# Antibody Fv variants against a bacterial acyl carrier protein

The target is a bacterial acyl carrier protein: MSKKIFKTIELHGSKSGEISLCNLSNPYGIGSSDILSIGVALKKESGIDWKVHIPYENLKDLITALQEIEKNNT

The starting Fv, numbered sequentially along each chain: VH: QVQLQESGPGLVKPSETLSLTCTVSGFSISKSALHWVRQAPGKGLEWLGVIANGKLTQYNTPFTSRLTISVDTSKNQFSLKLSSVTAADTAVYYCARYPVFDPDHWGQGTLVTVSS VL: EIVLTQSPDFQSVTPKEKVTITCRASQSVDDSLHWYQQKPDQSPKLLIKFTIIRDSGIPSRFSGSGSGTDFTLTINSLEAEDAATYYCQQLFKGPFTFGQGTKLEIK

Co-folded model of the target and the binder:
Amino acid sequence: MSKKIFKTIELHGSKSGEISLCNLSNPYGIGSSDILSIGVALKKESGIDWKVHIPYENLKDLITALQEIEKNNT
Amino acid sequence: QVQLQESGPGLVKPSETLSLTCTVSGFSISKSALHWVRQAPGKGLEWLGVIANGKLTQYNTPFTSRLTISVDTSKNQFSLKLSSVTAADTAVYYCARYPVFDPDHWGQGTLVTVSS
Amino acid sequence: EIVLTQSPDFQSVTPKEKVTITCRASQSVDDSLHWYQQKPDQSPKLLIKFTIIRDSGIPSRFSGSGSGTDFTLTINSLEAEDAATYYCQQLFKGPFTFGQGTKLEIK
């Protein structure tokens, strides 16, 4: 397995929190498909408190949903 | 629904080849990482090897000369052959698909006894 | 090869107590450390994947922590059904080794 951090975003309202977006290659052993890992740390120095794995097949629908949420709530 | 089931002889003579088949359903073996794991009676889990995407194999170091993992995509099966067996190869043998997006799936296991 | 060493090998435990099991890797496995439960005569069952992610249907009393080389499985309020053998596995680099196991029994 290898991990590539694409982006870290400051967690709004926190002292040192982050949202991290990472690609994981071979996450479940050789030949397993790449996966998006989204992590949240309340304090980046303490490590990730929560994370989820998202199939890239879902990425387009997720982006669309997030764009709609932003439009309707800002 | 994902299912895996081991099959093969429960008894193998010393010096012969242990041959097991895992029959799978509910997923494509040509797009999966499929593992063999064994457990000797009263002992821990021992990872044997993997076949990935129907082609890429990796074996645990002690088994590199004796172990072959292969696939038959037309039958949705993958198999294990372990040559030159001894009593130390007596174990329950599991086939497993490690999760990518689903819960992990293990076969029920099959006991293989190596005895004269 | 990455060797995983669990501690303790065996623990006799009382229901409702907090139990911790450790797994130490001989080299970094990043967060690719996974925990399994195995009851007698059953296949292993995944509890925790990628150090902290509970698998589907796993009770919230199970949690994982750690990174790199030092990892912990915690059972916050032990139930009688949690009597089993627990294994860690790394999927960072082949061969994809297991720890030697930790057996929990009920007092």
């Amino acid at each position: 397995m290898s991990k590539k951090i694409f982006k870290t975003i400051e967690l709004h309202g926190s002292k040192s929190g982050e949202i991290s977006l990472c690609n994981l290659s071979n996450p479940y052993g050789i030949g397993s498909s790449d996966i998006l890992s989204i992590g949240v740390a309340l304090k980046k120095e303490s490590g990730i408190d929560w994370k989820v794995h998202i199939p890239y097949e879902n990425l387009k629908d997720l982006i669309t949903a997030l764009q709609e949420i932003e439009k309707n709530n800002t | 629904q994902v299912q895996l089931q081991e099959s093969g002889p429960g008894l193998v003579k010393p010096s012969e080849t242990l041959s097991l088949t895992c029959t799978v359903s509910g997923f494509s073996i040509s797009k999966s990482a499929l593992h063999w794991v064994r457990q000797a009676p009263g002992k821990g889990l021992e990872w044997l090897g993997v076949i990935a995407n129907g082609k890429l194999t990796q074996y645990n170091t002690p088994f590199t000369s004796r172990l072959t993992i292969s696939v038959d995509t037309s039958k949705n099966q993958f198999s294990l052959k372990l040559s030159s067996v001894t009593a130390a190869d007596t174990a329950v043998y599991y086939c497993a698909r490690y999760p990518v997006f689903d819960p992990d799936h293990w076969g029920q296991g099959t006991l293989v006894t190596v005895s004269s | 090869e990455i060797v995983l060493t669990q501690s303790p090998d065996f623990q006799s435990v009382t229901p409702k107590e907090k139990v911790t099991i450790t797994c130490r890797a001989s080299q970094s496995v990043d967060d690719s450390l996974h925990w399994y439960q195995q009851k007698p005569d059953q296949s292993p069952k995944l509890l925790i994947k990628f150090t902290i992610i509970r698998d589907s249907g796993i009770p919230s009393r199970f949690s994982g922590s750690g990174s790199g080389t030092d990892f912990t499985l915690t059972i916050n309020s032990l139930e009688a059904e949690d009597a089993a053998t627990y294994y860690c596995q790394q999927l960072f680099k082949g061969p994809f080794t297991f720890g030697q196991g930790t057996k929990l029994e009920i007092k």

Every structure and binding effect here is computed by a prediction model, not measured.

## 1. Heavy-chain Lys55 and Pro99

Editing heavy-chain Lys55 to Glu and Pro99 to Ser leaves computed binding about level with the start. Position 55 in CDR-H2 stays off the target with either charge, and position 99 in CDR-H3 still only grazes target Tyr28. Heavy-chain Val100 picks up target Pro27 and Ile35, to no evident benefit.

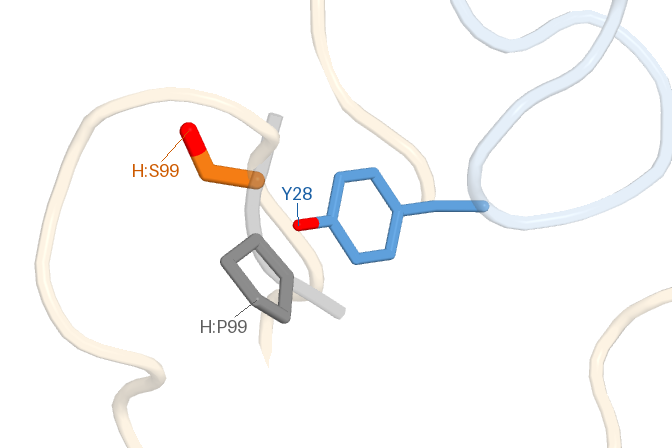
Heavy-chain Pro99 (gray) to Ser (orange), beside target Tyr28 (blue). Only one of the repeated predictions is pictured each time, with dashes for its possible hydrogen bonds; the text counts only contacts that most of the models share.

## 2. Heavy-chain Ala52 and light-chain Asp30

With heavy-chain Ala52 to Val and light-chain Asp30 to Lys, predicted binding is far weaker, and the Fv cannot be placed reliably. Ala52 in CDR-H2 had rested against target Ile30, while Asp30 in CDR-L1 paired with target Lys3. Either crowding or charge repulsion could be responsible.

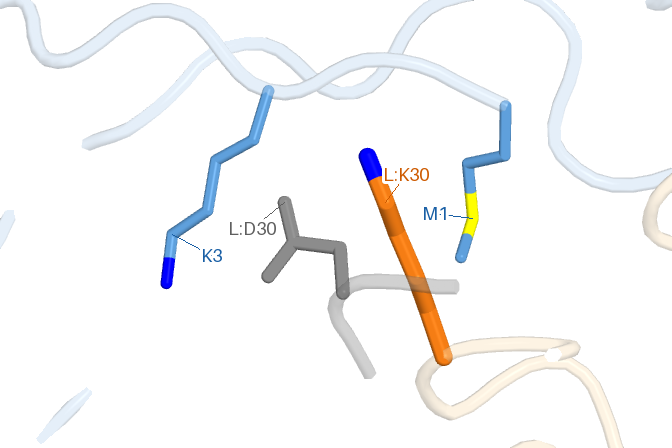
Light-chain Asp30 to Lys, with target Met1 and Lys3.

## 3. Light-chain Phe50 and Ile53

Light-chain Phe50 to His and Ile53 to Asp, both in CDR-L2, hardly alter the modelled interaction. Histidine loses target Leu24 but adds hydrogen bonds to target Lys51 and the Pro27 backbone. Aspartate gives up isoleucine's contacts with target Lys51 and His53, so gains and losses may cancel.

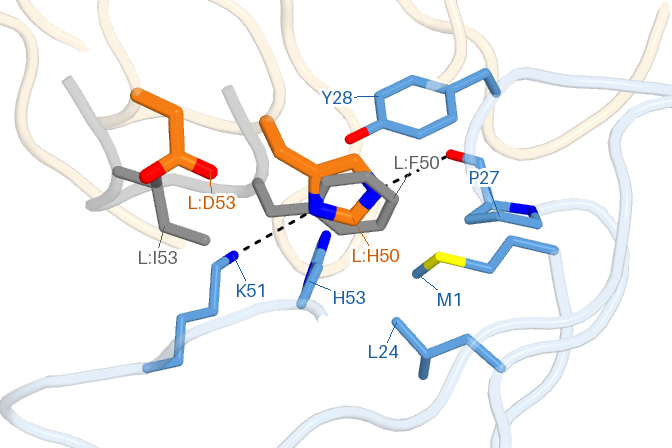
Light-chain Phe50 to His and Ile53 to Asp, around target Pro27, Tyr28, Lys51 and His53.

## 4. Light-chain Lys49 and Phe92

Light-chain Lys49 to Asn and Phe92 to Ala leave predicted binding essentially unchanged. Framework position 49 trades packing against target Tyr28 for a hydrogen bond. In CDR-L3, Ala92 loses the packing with target Met1 but keeps their backbone hydrogen bond, which needs no ring.

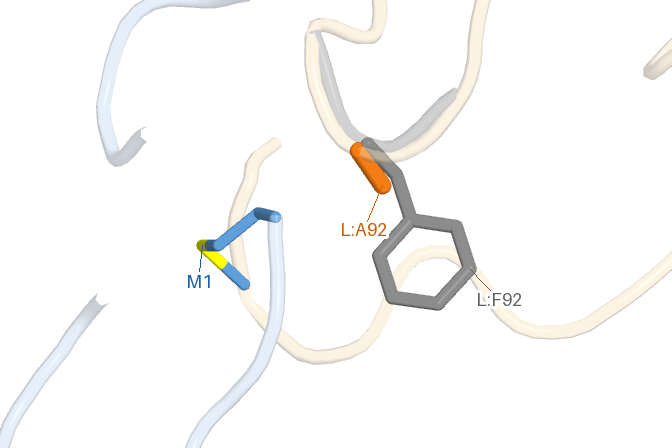
Light-chain Phe92 to Ala, beside target Met1.

## 5. Heavy-chain Tyr98

After heavy-chain Tyr98 to Lys, computed binding holds steady. Either side chain at this CDR-H3 position only brushes target Tyr28. Elsewhere, heavy-chain Leu56 and Val100 gain target Ile30 and Ile35 respectively, while light-chain Lys49 leaves Tyr28.

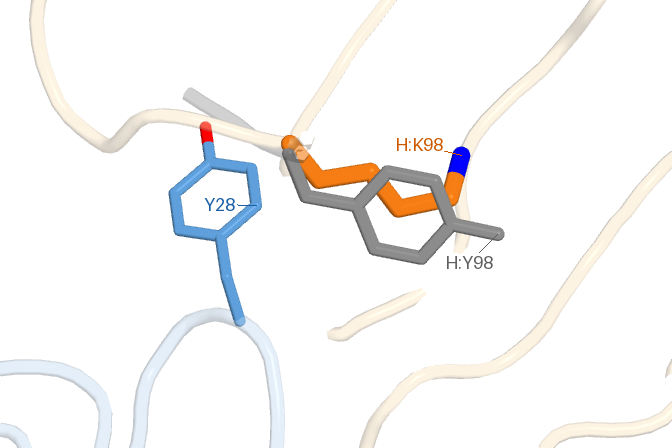
Heavy-chain Tyr98 to Lys, near target Tyr28.

## 6. Light-chain Asp30 and Ser32

Light-chain Asp30 to Tyr with Ser32 to Phe is predicted to destabilize the complex severely, leaving no dependable binding geometry. Both original CDR-L1 residues touch target Met1. The rings may not fit there, and tyrosine cannot keep the salt bridge to target Lys3.

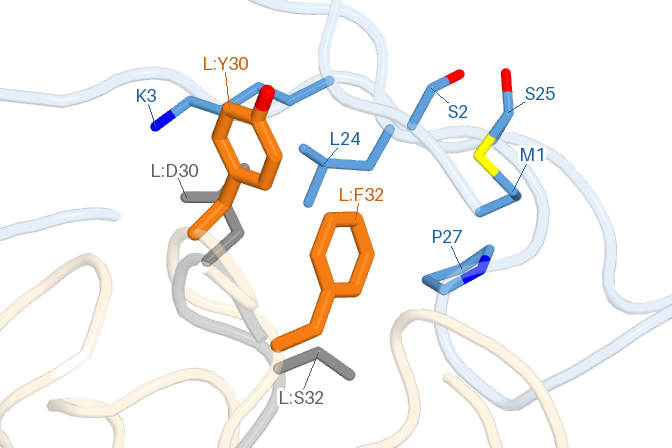
Light-chain Asp30 to Tyr and Ser32 to Phe, near target Met1, Lys3 and Pro27.

## 7. Heavy-chain Ala52

Heavy-chain Ala52 to Tyr sends computed binding sharply down, and the Fv's placement becomes uncertain. Alanine's methyl group had sat directly against target Ile30. I infer little spare room here, which also fits the valine in variant 2.

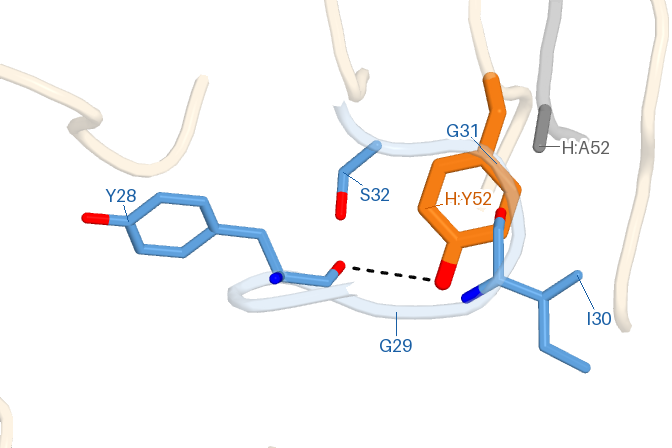
Heavy-chain Ala52 to Tyr, beside target Tyr28 through Ser32.

## 8. Heavy-chain Ala33

With heavy-chain Ala33 to Ile, the modelled interaction gets stronger. Alanine in CDR-H1 scarcely reaches target Ile30, whereas isoleucine lies against target Ser32, probably filling space beside that loop. Heavy-chain Leu56 also gains Ile30, while light-chain Lys49 loses target Tyr28. This variant replaces the start as the running best.

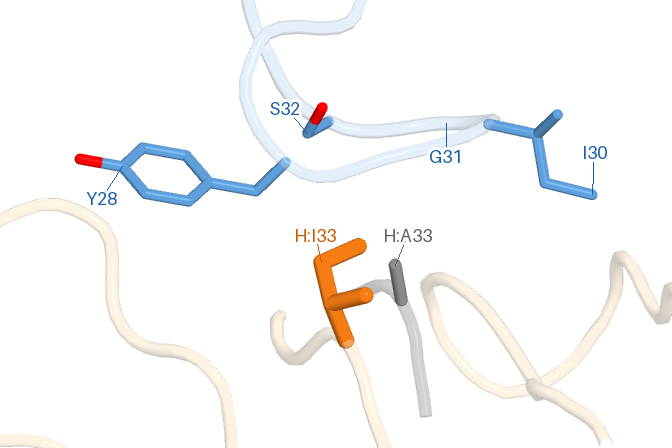
Heavy-chain Ala33 to Ile, with target Ile30, Gly31 and Ser32.

## 9. Heavy-chain Thr57

Heavy-chain Thr57 to Ile makes predicted binding weaker than in the running best. Threonine in CDR-H2 just grazes target Ile30, and isoleucine makes no lasting contact. So small a difference does not really explain the loss.

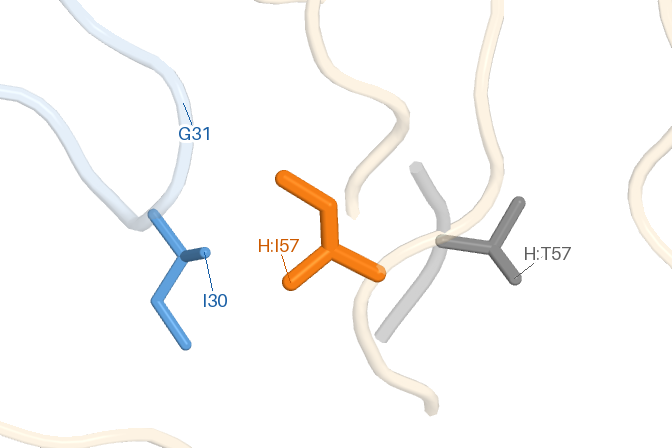
Heavy-chain Thr57 to Ile, near target Ile30 and Gly31.

## 10. Heavy-chain Gln58

Changing heavy-chain Gln58 to Asp has little effect on computed binding. The shorter CDR-H2 side chain no longer reaches target Ile30, suggesting that this contact is dispensable.

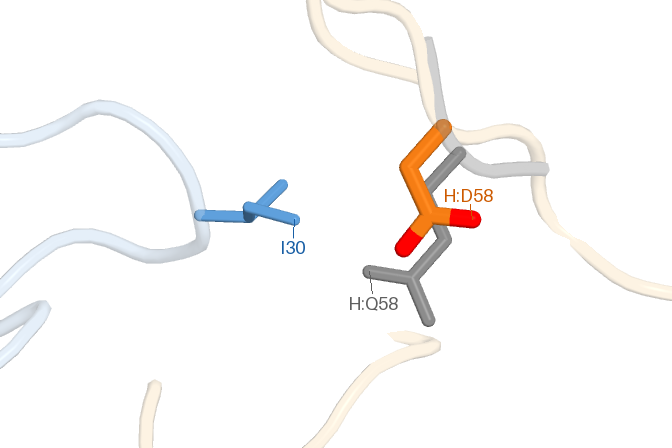
Heavy-chain Gln58 to Asp, with target Ile30.

## 11. Light-chain Phe50 and Ile53

When light-chain Phe50 to His comes with Ile53 to Trp, the modelled interaction gets much weaker, and no trustworthy arrangement emerges. Histidine was tolerated in variant 3, so I suspect tryptophan is too bulky where Ile53 met target Lys51 and His53, although that edit is not isolated.

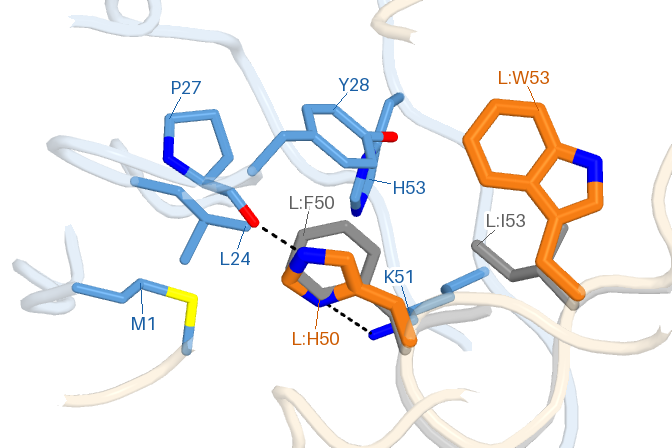
Light-chain Phe50 to His and Ile53 to Trp, around target Tyr28, Lys51 and His53.

## 12. Light-chain Asp31

Light-chain Asp31 to Ser is predicted to destabilize the complex greatly, leaving the Fv's position unsettled. This CDR-L1 aspartate forms salt bridges with target Lys3 and Lys51, which a neutral hydroxyl cannot replace.

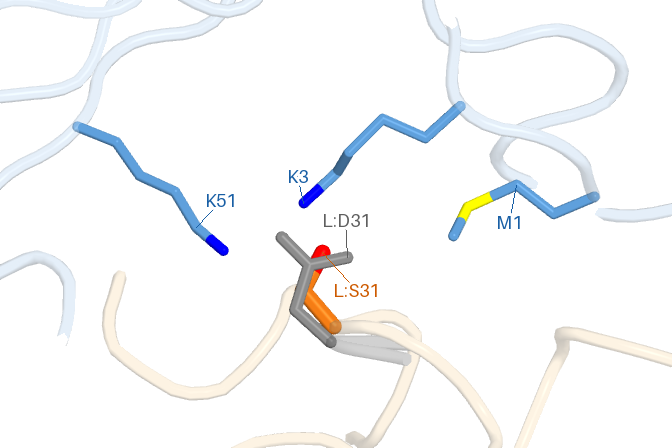
Light-chain Asp31 to Ser, overlaid on the earlier design's pose, with target Met1, Lys3 and Lys51.

## 13. Light-chain Asp31

With light-chain Asp31 to Ile, computed binding goes far down, again without a reliable geometry. Neither a polar nor a hydrophobic substitute serves, so the negative charge between target Lys3 and Lys51 is probably what matters.

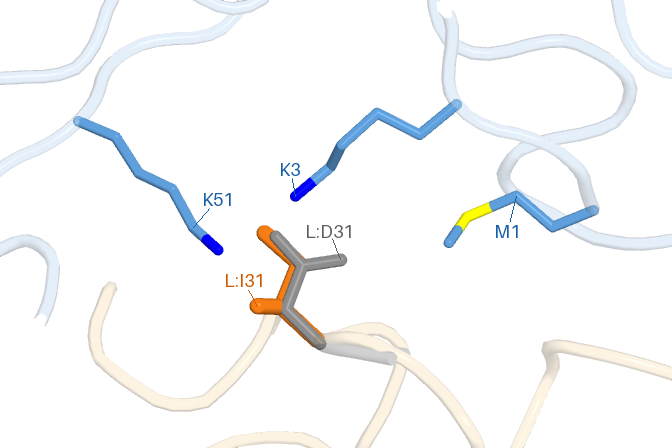
Light-chain Asp31 to Ile, overlaid on the earlier design's pose, with target Met1, Lys3 and Lys51.

## 14. Heavy-chain Leu56 and light-chain Phe50

Heavy-chain Leu56 to Lys plus light-chain Phe50 to Asn gives weaker predicted binding. Lys56 in CDR-H2 still touches target Ile30. Asn50 adds a hydrogen bond to target Lys51 but abandons Met1, Pro27 and Tyr28, and heavy-chain Val100 loses its backbone hydrogen bond to that tyrosine. The missing ring, which histidine preserved in variant 3, is a plausible cause.

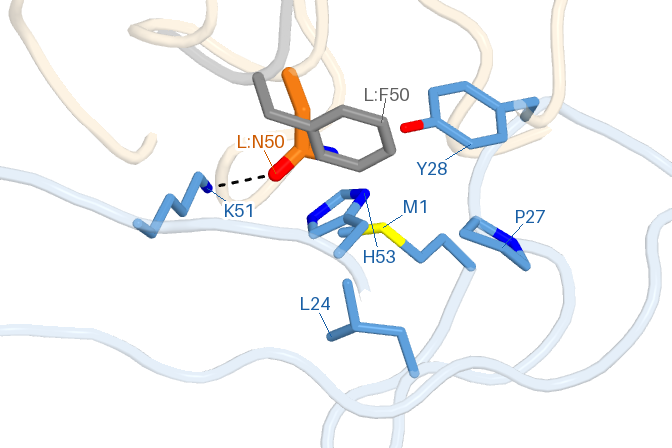
Light-chain Phe50 to Asn, among target Met1, Pro27, Tyr28 and Lys51.

## 15. Heavy-chain Thr57 and Phe101

Combining heavy-chain Thr57 to Ile with Phe101 to Tyr weakens the modelled interaction. Tyr101 in CDR-H3 keeps target Ile35 and Pro55 but loses His53. Since Ile57 was unfavorable alone, the added hydroxyl need not be at fault.

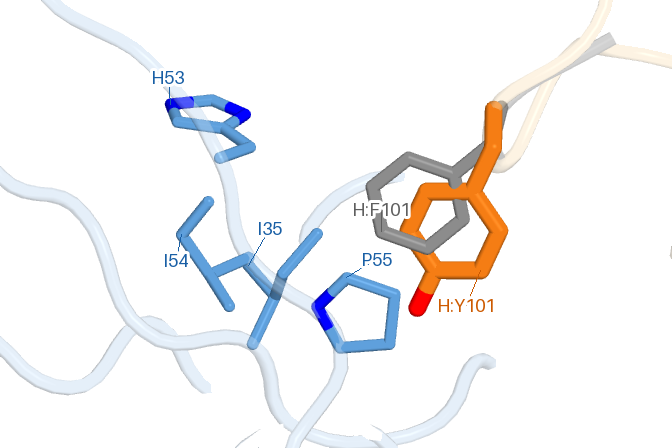
Heavy-chain Phe101 to Tyr, with target Ile35, His53, Ile54 and Pro55.

## 16. Heavy-chain Pro99 and light-chain Ser32

Heavy-chain Pro99 to Gly and light-chain Ser32 to Gly are together predicted to stabilize the complex. The contacts do not explain why: Gly99 still skims target Tyr28, Gly32 nearly loses target Met1, and light-chain Asp30 drops its salt bridge to target Lys3. Perhaps glycine lets the loops settle more comfortably. Both edits enter the running best.

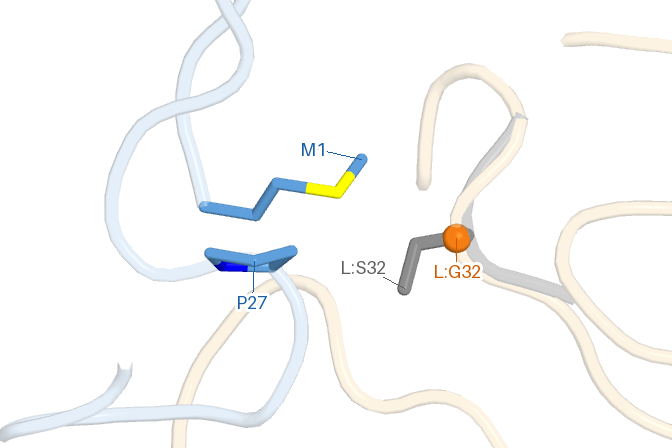
Light-chain Ser32 to Gly, near target Met1 and Pro27.

## 17. Light-chain Ile53 and Phe92

After light-chain Ile53 to Asp and Phe92 to Tyr, computed binding goes down. Tyr92 keeps its hold on target Met1, but Asp53 hardly reaches target Lys51 and His53. Light-chain Asp31 also loses target Lys3, and light-chain Phe50 loses Met1. These losses may outweigh gains such as heavy-chain Asp104's hydrogen bond to target Tyr28. Asp53 was tolerated beside His50, so context probably matters.

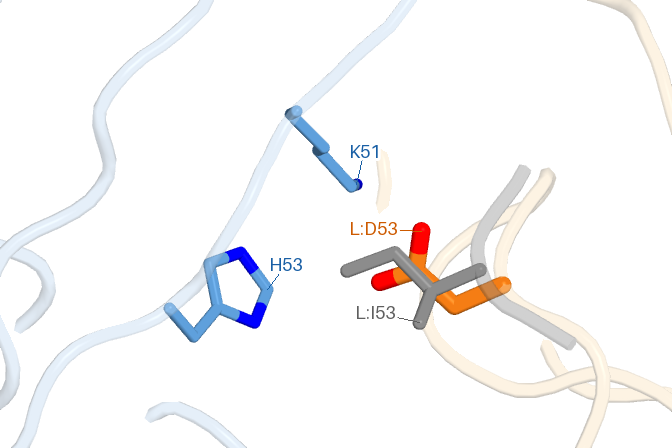
Light-chain Ile53 to Asp, beside target Lys51 and His53.

## 18. Heavy-chain Tyr98 and light-chain Phe96

With heavy-chain Tyr98 to Lys and light-chain Phe96 to Leu, predicted binding is stronger. Lysine lies against target Tyr28, as tyrosine does in the running best. Leu96 in CDR-L3 releases target Gly29 while heavy-chain Val50 gains target Ile30, hinting that this loop seats better. Lys98 alone was neutral on the starting background, so the gain could reflect Leu96, the pairing or the intervening edits. Both edits are kept.

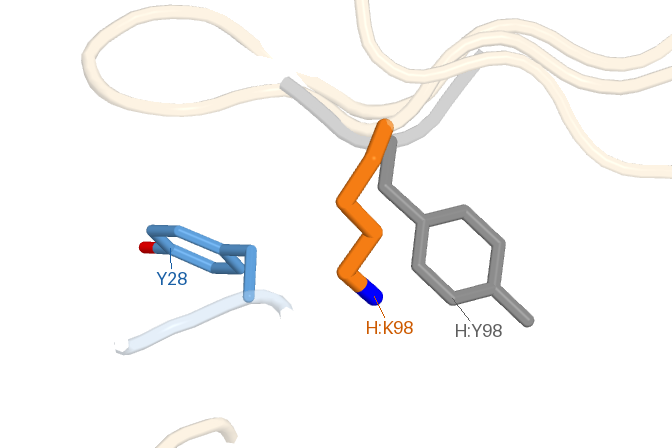
Heavy-chain Tyr98 to Lys, beside target Tyr28.

## The overall best and what the target wants

Variant 18 is the overall best, with far stronger predicted binding than the start: VH: QVQLQESGPGLVKPSETLSLTCTVSGFSISKSILHWVRQAPGKGLEWLGVIANGKLTQYNTPFTSRLTISVDTSKNQFSLKLSSVTAADTAVYYCARKGVFDPDHWGQGTLVTVSS VL: EIVLTQSPDFQSVTPKEKVTITCRASQSVDDGLHWYQQKPDQSPKLLIKFTIIRDSGIPSRFSGSGSGTDFTLTINSLEAEDAATYYCQQLFKGPLTFGQGTKLEIK

It carries heavy-chain Ala33 to Ile, Tyr98 to Lys and Pro99 to Gly, with light-chain Ser32 to Gly and Phe96 to Leu.

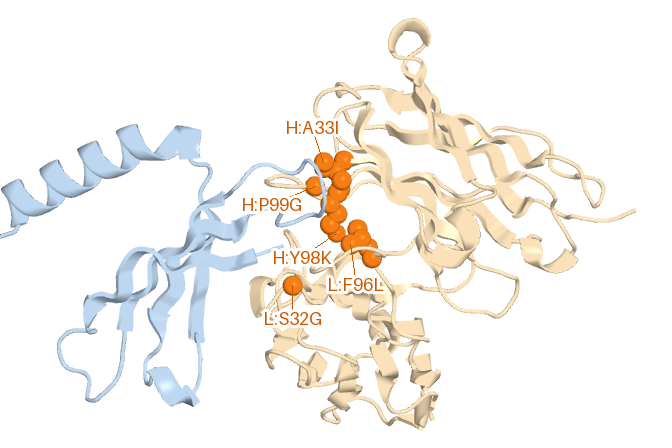
The final complex, with the target pale blue, the binder pale orange and side chains differing from the start as orange spheres.

The predictions favor a close fit around the target loop from Tyr28 to Ser32. Heavy-chain Lys98 and Val100 and light-chain Leu91 surround Tyr28. Further along, heavy-chain Val50 and a small Ala52 meet target Ile30, heavy-chain Asn53 hydrogen-bonds to the target's Gly31 backbone, and the larger aliphatic heavy-chain Ile33 reaches target Ser32.

Against the target's strands, they favor an acid at light-chain 31, between target Lys3 and Lys51, and a ring at light-chain 50. Light-chain Ile52 and Ile53 supply aliphatic packing around target Lys51, and the aromatic heavy-chain Phe101 covers target Ile35 and His53 through Pro55. Light-chain 92 holds target Met1 through its backbone and appears more permissive.

The predictions argue against neutralizing light-chain Asp31, adding bulk at heavy-chain 52, or placing isoleucine at heavy-chain 57. With less certainty, because the edits came in pairs, they also disfavor light-chain Lys30, Tyr30, Phe32, Asn50 and Trp53.